The target was a HigB family toxin from a type II toxin-antitoxin system of Shewanella, possibly a single domain of the protein. The site was mainly a helical surface with a hydrophobic patch, bordered by charged residues and neighboring loops. The binder was an antibody Fv, numbered here sequentially along each chain.

Target sequence: MRLLGQIKLKATQECGSDIGLWIAIWIGELSFANWKETNDVLEAYPRVEQKGANVFVFPVSDSSHRIKILLSFEKGTALIQEVYKNE

Starting Fv: VH: EVQLQQSGPGLVKPSQTLSLTCAISGDFISNNVVVLNWIRQSPSRGLEWLGRTYYFFKWYNDYAVSVKSRITINPDTSKNQFSLQLNSVTPEDTAVYYCARLEPRLRRDRIIYTSPVWGQGTMVTVSS VL: QAVVTQPASVSGSPGQSITISCTGTSSEVGDYFIVSWYQQHPGKAPKLIIYEVNKRQSGISYRFSGSKSGNTASLTISGLQAEDEANYYCSSASFPGSFGGGTKVTVL

This is the structural model for those sequences.
């Protein structure tokens, strides 16, 4: 998948090293992922929440931080829409 | 083939700083997301993780709570090395010190470590 | 803080099978409990033998196998040999360097 909007991750990468490391690995994993459908995402990331047909929310490690992405399986792209703390 | 070679003194006096270096060959310390660790081992505590450094657009550090006030880990990209400094040592810091390079991955959204490479170990004695 | 608990020692006779347990905390259940196993002979660095609960590292004998049930992982050594006498450590994926206290295996 081509990951777009990575700049939105920057502030969250500065919070605690476990969060930063998880995000660093996650960016690499998404770049090499070849997801074709929703089930591919859920098998790789069982705690992901689907918020729409192609909108997925990734819990970051064991933290309250969340990454919301819009996937295009057809285009092979992942757009980071929002990075937030779920309190 | 990635290899780790440790260097540093084996005897340190109490209240001084323990300083060790780990040189990496076969890969660059900043080339990929890898985790560069210092781990020590003593008969009383077994294997004890001290801290890590890794590169992702900049260098990040994470230190064990037990040593966080005394420890510094520094990467040196020009020498392809990373160091350990542990300040204000006591005889309880006597241990075999290892550097270790691990490759982190996500498995079902959890971090796992693969492809471990360990340094040869350095026995450090803290004594008068 | 050890996140996982191991027995201090296990012994067996040559040719027998032994099992070493590794028990996680109450929060390490199901897909959240992933362990690696290390073998350490005296004077040597730890050597990874099993990762992701039950996967053998390249070059590791089929006599070593891993399994998990609930919050307890197990390392089984079948056909016990003299060279298997070592310390064995489990490590949880939950924290960097979260090693158990180690288990000394003695071959009788």
């Amino acid at each position: 998948m081509r990951l777009l909007g990575q700049i939105k991750l920057k502030a969250t990468q500065e919070c605690g090293s476990d969060i930063g490391l998880w995000i660093a690995i996650w960016i690499g994993e998404l770049s090499f992922a070849n997801w074709k459908e929703t089930n591919d995402v859920l098998e790789a990331y069982p705690r992901v929440e689907q918020k729409g047909a192609n909108v997925f929310v990734f819990p970051v490690s064991d933290s309250s931080h969340r990454i919301k992405i819009l996937l295009s399986f057809e285009k092979g792209t992942a757009l980071i829409q929002e990075v937030y703390k779920n309190e | 083939e990635v290899q780790l070679q440790q260097s540093g003194p084996g005897l340190v006096k109490p209240s001084q700083t323990l300083s060790l270096t780990c040189a990496i060959s076969g890969d660059f310390i900043s080339n990929n997301v890898v985790v560069l660790n210092w781990i020590r081992q003593s008969p009383s505590r077994g294997l004890e993780w001290l801290g890590r450094t890794y590169y992702f657009f900049k260098w990040y550090n994470d230190y064990a709570v037990s040593v966080k006030s005394r420890i510094t880990i520094n990467p040196d990209t020009s020498k392809n090395q990373f160091s350990l400094q542990l300040n204000s040592v006591t005889p309880e810091d006597t241990a075999v010190y290892y550097c270790a390079r691990l490759e982190p991955r996500l498995r079902r959204d959890r971090i796992i470590y693969t492809s471990p490479v360990w340094g040869q170990g350095t026995m450090v004695t803290v004594s008068s | 803080q050890a996140v996982v608990t191991q027995p201090a020692s296990v012994s067996g006779s040559p040719g027998q099978s032994i099992t070493i347990s590794c028990t996680g905390t109450s929060s390490e259940v199901g897909d959240y409990f992933i362990v690696s196993w290390y073998q350490q002979h005296p004077g040597k660095a730890p050597k990874l033998i099993i990762y992701e609960v039950n996967k053998r590292q390249s070059g590791i004998s089929y006599r070593f196998s891993g399994s998990k049930s609930g919050n307890t992982a197990s390392l089984t050594i079948s056909g016990l040999q003299a060279e298997d006498e070592a310390n064995y450590y489990c490590s949880s994926a939950s924290f960097p360097g979260s090693f158990g206290g180690g288990t000394k295996v003695t071959v009788l």

All structures were predicted, and every statement about binding rests on a computed assessment of those interfaces rather than on measurement.

In the starting model, heavy-chain CDR-H2 lay against the target from E14 to I27, while CDR-H3 covered target L21, W22 and I25 and reached the loop around R47. Each design was built on the best so far, the template, and its substitutions were dropped unless it became the new template.

## Design 1

Heavy-chain R52A and D109P, with light-chain Y32D, were predicted to bind far more weakly. Heavy-chain A52 gave up the salt bridge to target D18. P109 kept its backbone hydrogen bond to target W22 but shifted toward S61 and D62, losing the salt bridge to R47, which light-chain D32 also left. Losing charge pairs on both flanks probably contributed.

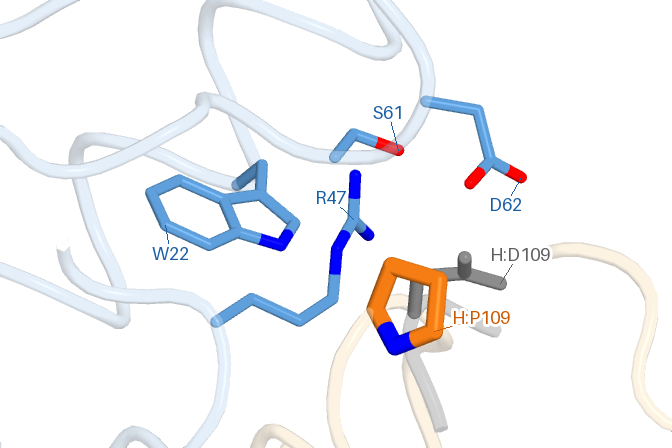
Heavy-chain D109P, with the old binder laid onto the new pose, shows the old side chain in gray, the new in orange and target W22, R47, S61 and D62 in blue. Throughout, dashed lines are the polar contacts of just the one model drawn; the description keeps to bonds found in a majority of the models.

## Design 2

The calculation disfavored heavy-chain Y54H and N61I with light-chain Y32G. Heavy-chain H54 still rested against target S17 and L21 but lacked tyrosine's hydrogen bonds to their backbone, and its smaller, polar ring may have covered the leucine less well. Heavy-chain position 61 stayed out of contact, and light-chain G32 lost target R47.

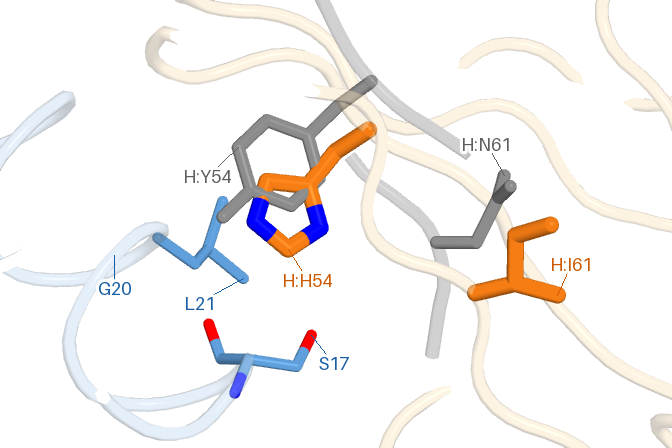
Heavy-chain Y54H and N61I are shown with target S17, G20 and L21.

## Design 3

Heavy-chain Y54D and R105V, with light-chain Y32L, were expected to reduce affinity. Heavy-chain D54 only grazed target S17 and L21; a short carboxylate seems a poor partner for leucine. Heavy-chain position 105 remained peripheral, K58 lost its salt bridge to target E14, and light-chain L32 did not engage target R47.

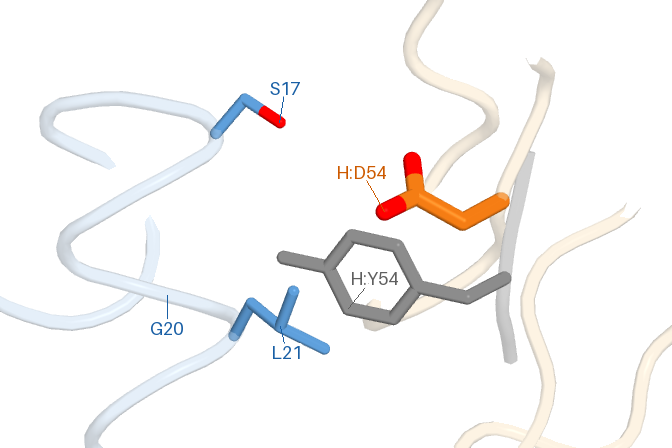
Heavy-chain Y54D is shown with target S17, G20 and L21.

## Design 4

Heavy-chain Y54F and D109N, with light-chain F95N, were predicted to bind more tightly and became the template. Heavy-chain F54 stayed against target S17 and L21, suggesting that the hydroxyl was dispensable if a large nonpolar ring remained. N109 exchanged the salt bridge and hydrogen bond to target R47 for hydrogen bonds to the backbone of P59 and S61, and nestled against W22. Unlike a carboxylate, an amide can donate to backbone carbonyls, which may suit this loop. Light-chain position 95 made no stable contact either way. No substitution could be credited alone.

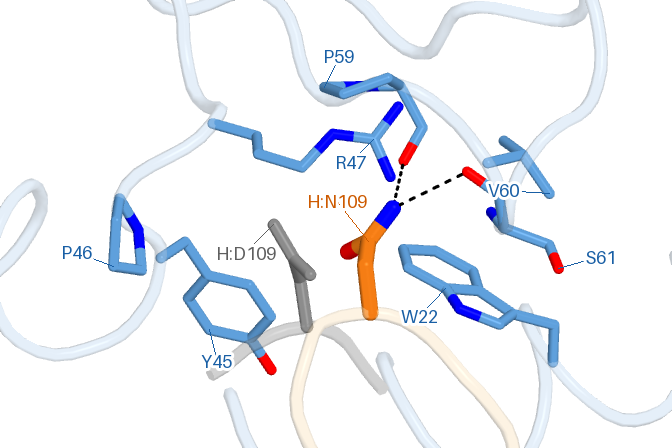
Heavy-chain D109N is shown with target W22, R47, P59 and S61.

## Design 5

Heavy-chain V33A, F57S and L106K were expected to hurt badly. K106 formed a salt bridge to target E29 and reached Y45, but lost leucine's contacts with I25 and W26. S57 no longer reached target L9 and K10, and A33 lost a marginal contact. The new charge pair apparently could not repay the lost nonpolar packing.

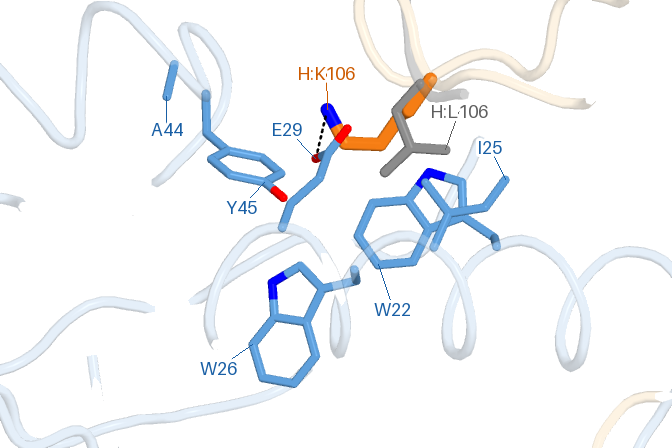
Heavy-chain L106K is shown with target W22, I25, W26, E29 and Y45.

## Design 6

The calculation strongly disfavored heavy-chain F56A, F57Q and P104W. F56 had lain across target G20, I23, A24 and I27, where the small glycine and alanine leave room for a ring. A56 and Q57 only brushed the target, while W104 reached just I25, as proline had. Removing the adjacent rings was the likely cost.

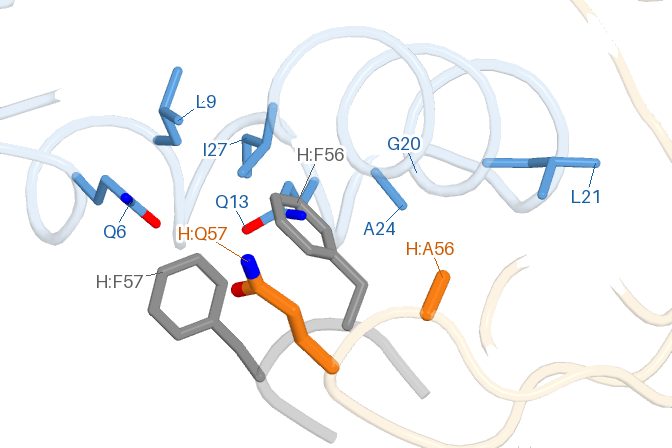
Heavy-chain F56A and F57Q are shown with target L9, Q13, G20, A24 and I27.

## Design 7

Heavy-chain F54L, Y60L and L106M were predicted to bind much more weakly. L54 kept target L21 but lost S17, while L60 touched Q13 and S17. M106 gained target Y45 but lost W26 and the backbone hydrogen bond to E29, and N109 lost its bond to target P59. These modest changes did not fully explain so large a drop.

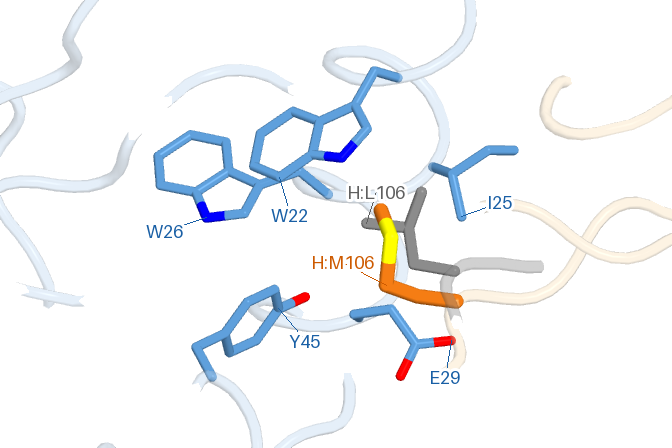
Heavy-chain L106M is shown with target W22, I25, W26, E29 and Y45.

## Design 8

A large loss of affinity was expected from heavy-chain F56N, P104L and I111P. N56 hydrogen-bonded to target Q13 and the G20 backbone but abandoned I23 and I27. L104 gained target L21 as P111 lost it. Polar bonds at position 56 seemed a poor exchange for a ring, although the new proline may also have strained CDR-H3.

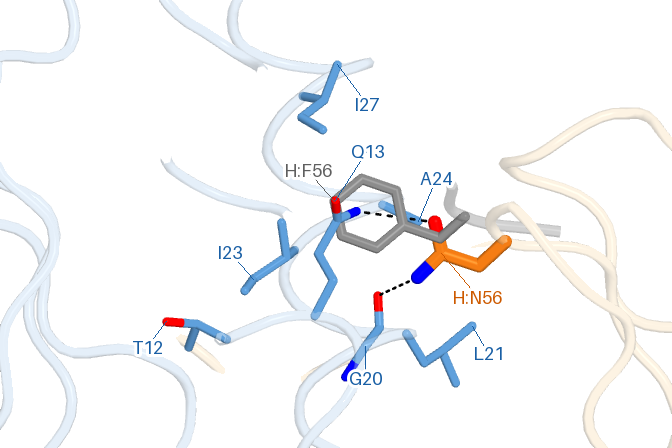
Heavy-chain F56N is shown with target Q13, G20, I23, A24 and I27.

## Design 9

Heavy-chain V33M, F56Y and E103T were expected to enhance affinity and were carried forward in the new template. The longer M33 settled against target I25, which valine had only skimmed. Y56 kept the ring over target G20, I23 and A24, giving up I27 but hydrogen-bonding to T12. Position 103 stayed out of contact. Nearby, heavy-chain K58 regained its salt bridge to target E14, and Y60 bonded to the Q13 backbone. Adding a polar bond while keeping the ring plausibly helped, though it was not tested alone.

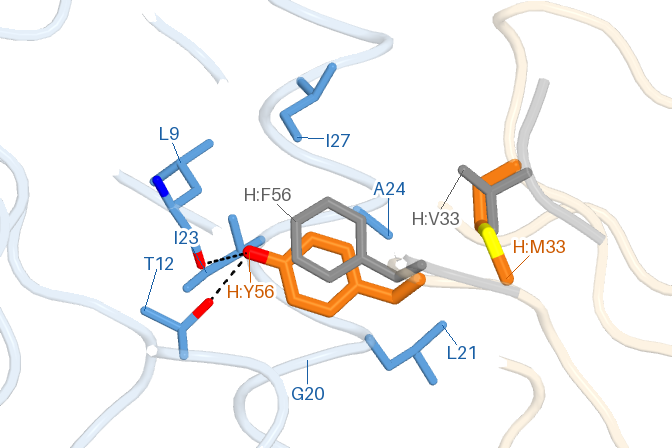
Heavy-chain F56Y and V33M are shown with target T12, G20, I23 and A24.

## Design 10

Heavy-chain V35T, Y56S and R108N were disfavored by the calculation. S56 hydrogen-bonded to target Q13 but left the T12 to A24 surface uncovered, and neighboring F57 lost target L9 and K10. T35 retained target L21, and N108 made only glancing contact. The missing ring at position 56 was the likeliest cause.

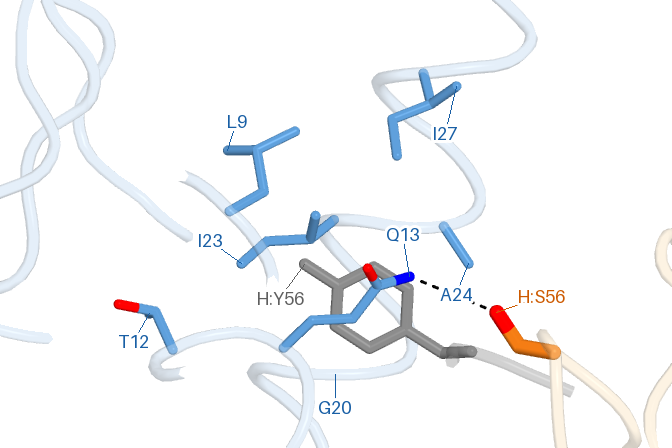
Heavy-chain Y56S is shown with target T12, Q13, G20, I23 and A24.

## Design 11

Weaker binding was predicted for heavy-chain R52Y, Y56N and Y60R. Y52 traded the salt bridge to target D18 for contact with L21, and N56 kept only A24. R60 paired with target E14 but left Q13 and S17. Heavy-chain F57 again lost target L9 and K10, suggesting that the CDR-H2 rings supported one another.

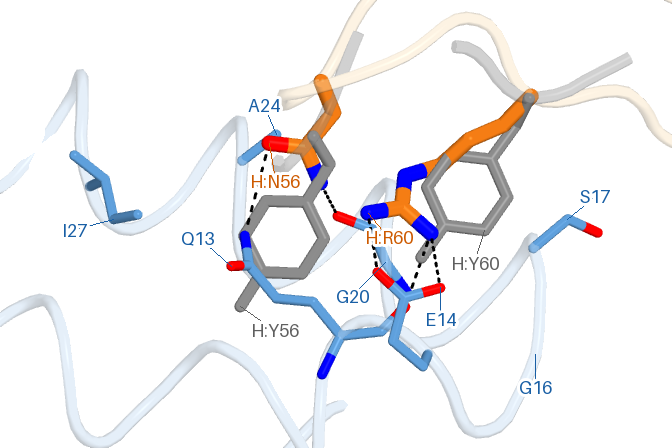
Heavy-chain Y56N and Y60R are shown with target Q13, E14, S17, G20 and A24.

## Design 12

Heavy-chain F54L, K58S and N109H were expected to reduce affinity sharply. L54 again lost target S17, and S58 could not pair with E14. H109 bonded to the backbone of target R47 and P59 but no longer S61. It remained well engaged, so the losses in CDR-H2 may have mattered as much.

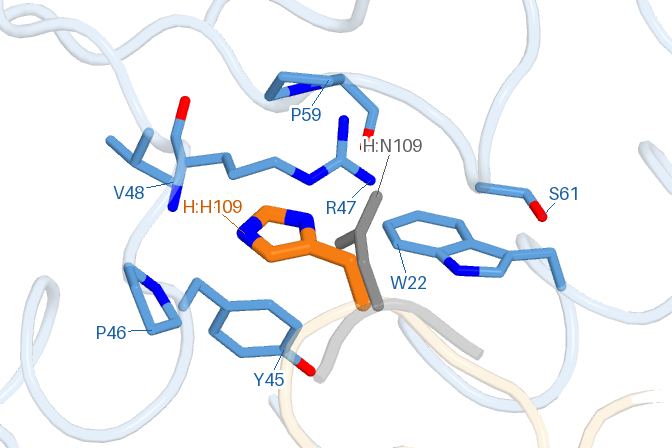
Heavy-chain N109H is shown with target W22, Y45, R47, P59 and S61.

## Design 13

With heavy-chain R52F, F57Y and N109Q, predicted binding was far weaker. F52 touched target L21 instead of pairing with D18, and Y57 kept Q13 but lost L9 and K10. Q109 bonded to the backbone of target R47 and V48 instead of P59 and S61, suggesting that the amide's reach mattered as well as its chemistry.

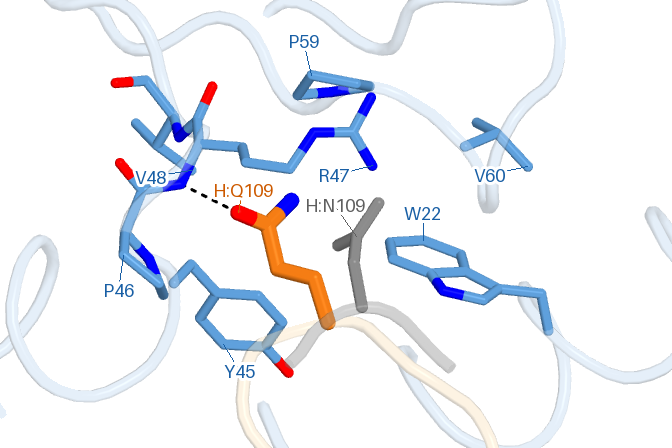
Heavy-chain N109Q is shown with target W22, R47, V48 and P59.

## Design 14

Heavy-chain N31K, F57E and L106V were strongly disfavored by the calculation. Position 31 stayed off the target. E57 gained a salt bridge to target K10 but lost L9 and Q13, while Y56 lost T12, G20 and I23. The shorter V106 no longer lay against target W26, E29 or Y45, so both ends of the interface appeared to loosen.

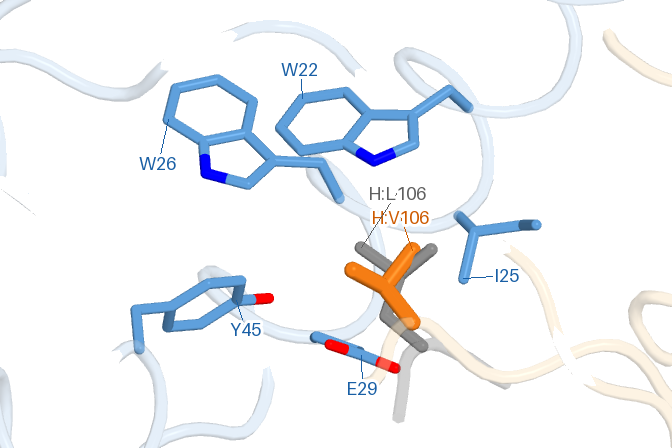
Heavy-chain L106V is shown with target W22, I25, W26, E29 and Y45.

## Design 15

Heavy-chain F57Y, L106V and I111K were expected to hurt considerably. Y57 only skimmed target Q13, and V106 lost W26 and E29. K111 preserved isoleucine's contacts and paired with target D18, but heavy-chain R52 lost that same partner. The salt bridge had merely changed hands, probably leaving the lost packing uncompensated.

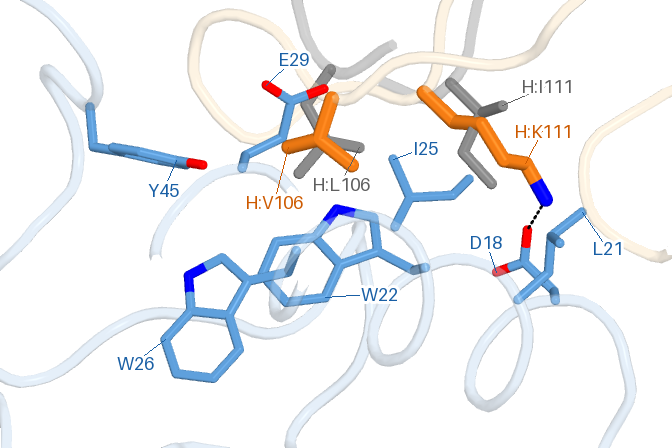
Heavy-chain L106V and I111K are shown with target D18, L21, W22, I25, W26 and E29.

## Design 16

Heavy-chain M33I, P104F and R105Q were predicted to bind more weakly. I33 fell back to a light touch on target A24 and I25, F104 added L21, and Q105 stayed marginal. The contacts explained little, though losing methionine's reach or proline's restraint on the loop may have contributed.

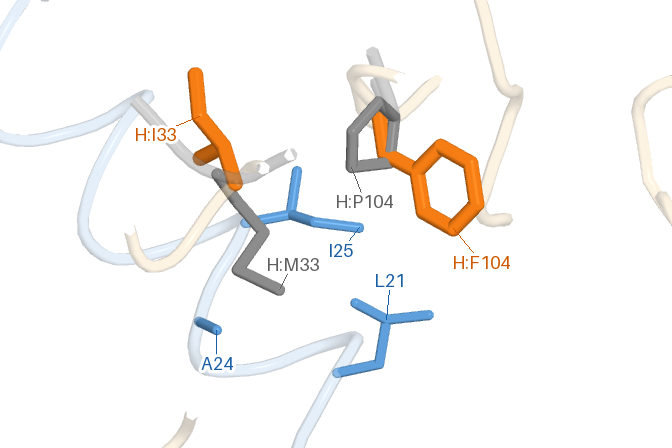
Heavy-chain P104F and M33I are shown with target L21, A24 and I25.

## Design 17

Reduced affinity was expected from heavy-chain F54H, K58A and R105Y. H54 lost target S17, A58 lost the salt bridge to E14, and Y105 remained peripheral. Heavy-chain Y56 also shifted from target T12, G20 and I23 toward I27, suggesting that its placement depended on its neighbors.

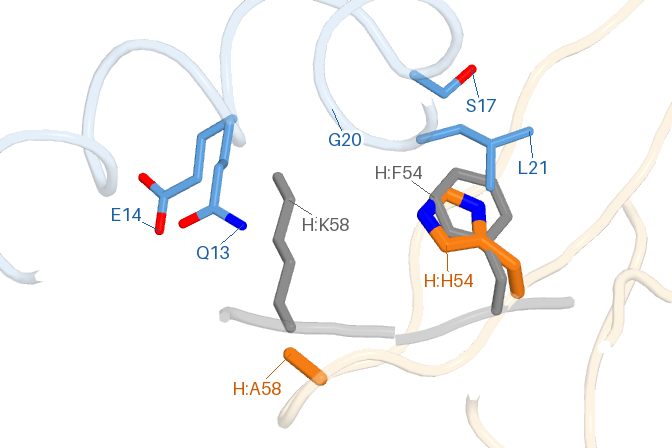
Heavy-chain F54H and K58A are shown with target E14, S17 and L21.

## Design 18

The calculation heavily disfavored heavy-chain M33W, Y56W and F57H. W33 moved from target I25 to G28. W56 gained target I27 but lost I23 and the hydrogen bond to T12, and H57 kept only Q13. Aromatic character alone seemed insufficient without the appropriate size and polarity.

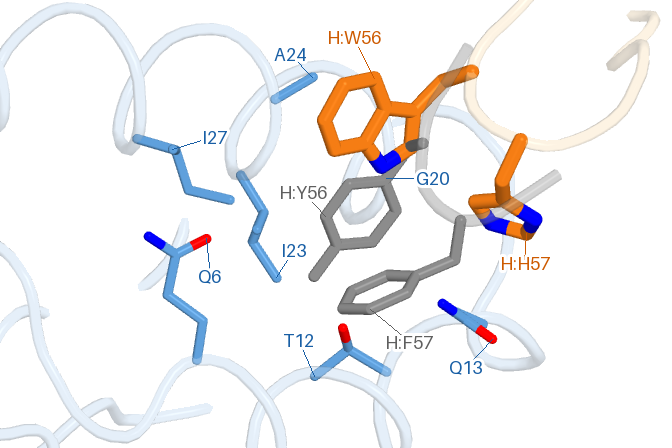
Heavy-chain Y56W and F57H are shown with target T12, Q13, G20, I23, A24 and I27.

## The best design and its lessons

Design 9 was the best overall, predicted to bind more tightly than the start through a confidently modelled interface. It carried heavy-chain V33M, Y54F, F56Y, E103T and D109N, with light-chain F95N.

Final Fv: VH: EVQLQQSGPGLVKPSQTLSLTCAISGDFISNNMVVLNWIRQSPSRGLEWLGRTFYYFKWYNDYAVSVKSRITINPDTSKNQFSLQLNSVTPEDTAVYYCARLTPRLRRNRIIYTSPVWGQGTMVTVSS VL: QAVVTQPASVSGSPGQSITISCTGTSSEVGDYFIVSWYQQHPGKAPKLIIYEVNKRQSGISYRFSGSKSGNTASLTISGLQAEDEANYYCSSASNPGSFGGGTKVTVL

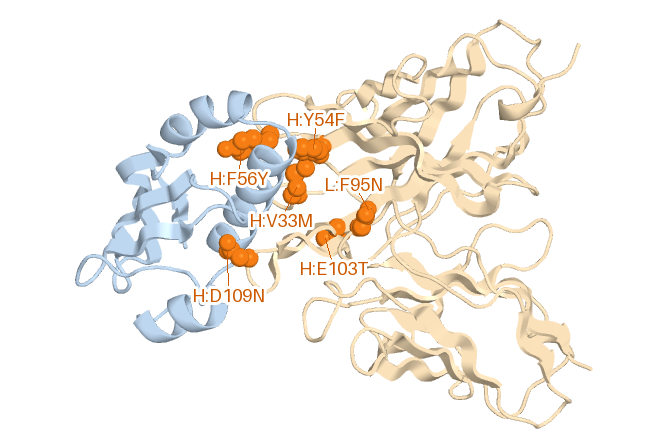
The final complex shows the target in pale blue, the binder in pale orange and the side chains that differ from the start as orange spheres.

Because substitutions always came in groups, these preferences were inferences. The predictions favored a row of heavy-chain CDR-H2 rings along the helical face: F54 against target S17 and L21, Y56 over G20 and A24 with its hydroxyl on T12, F57 against L9, K10 and Q13, and Y60 beside Q13 and S17. They favored nonpolar cover for target L21, W22, I25 and W26, supplied by heavy-chain M33, V35, P104, L106 and I111. Every design that replaced heavy-chain F57 or L106 fared far worse in the calculation.

At the edges, the predictions favored heavy-chain R52 opposite target D18, a short amide at heavy-chain 109 for the backbone of target P59 and S61, and, less certainly, heavy-chain K58 opposite target E14. They argued against shrinking the rings, enlarging heavy-chain position 56 to tryptophan, or giving up nonpolar packing to gain a salt bridge or hydrogen bond.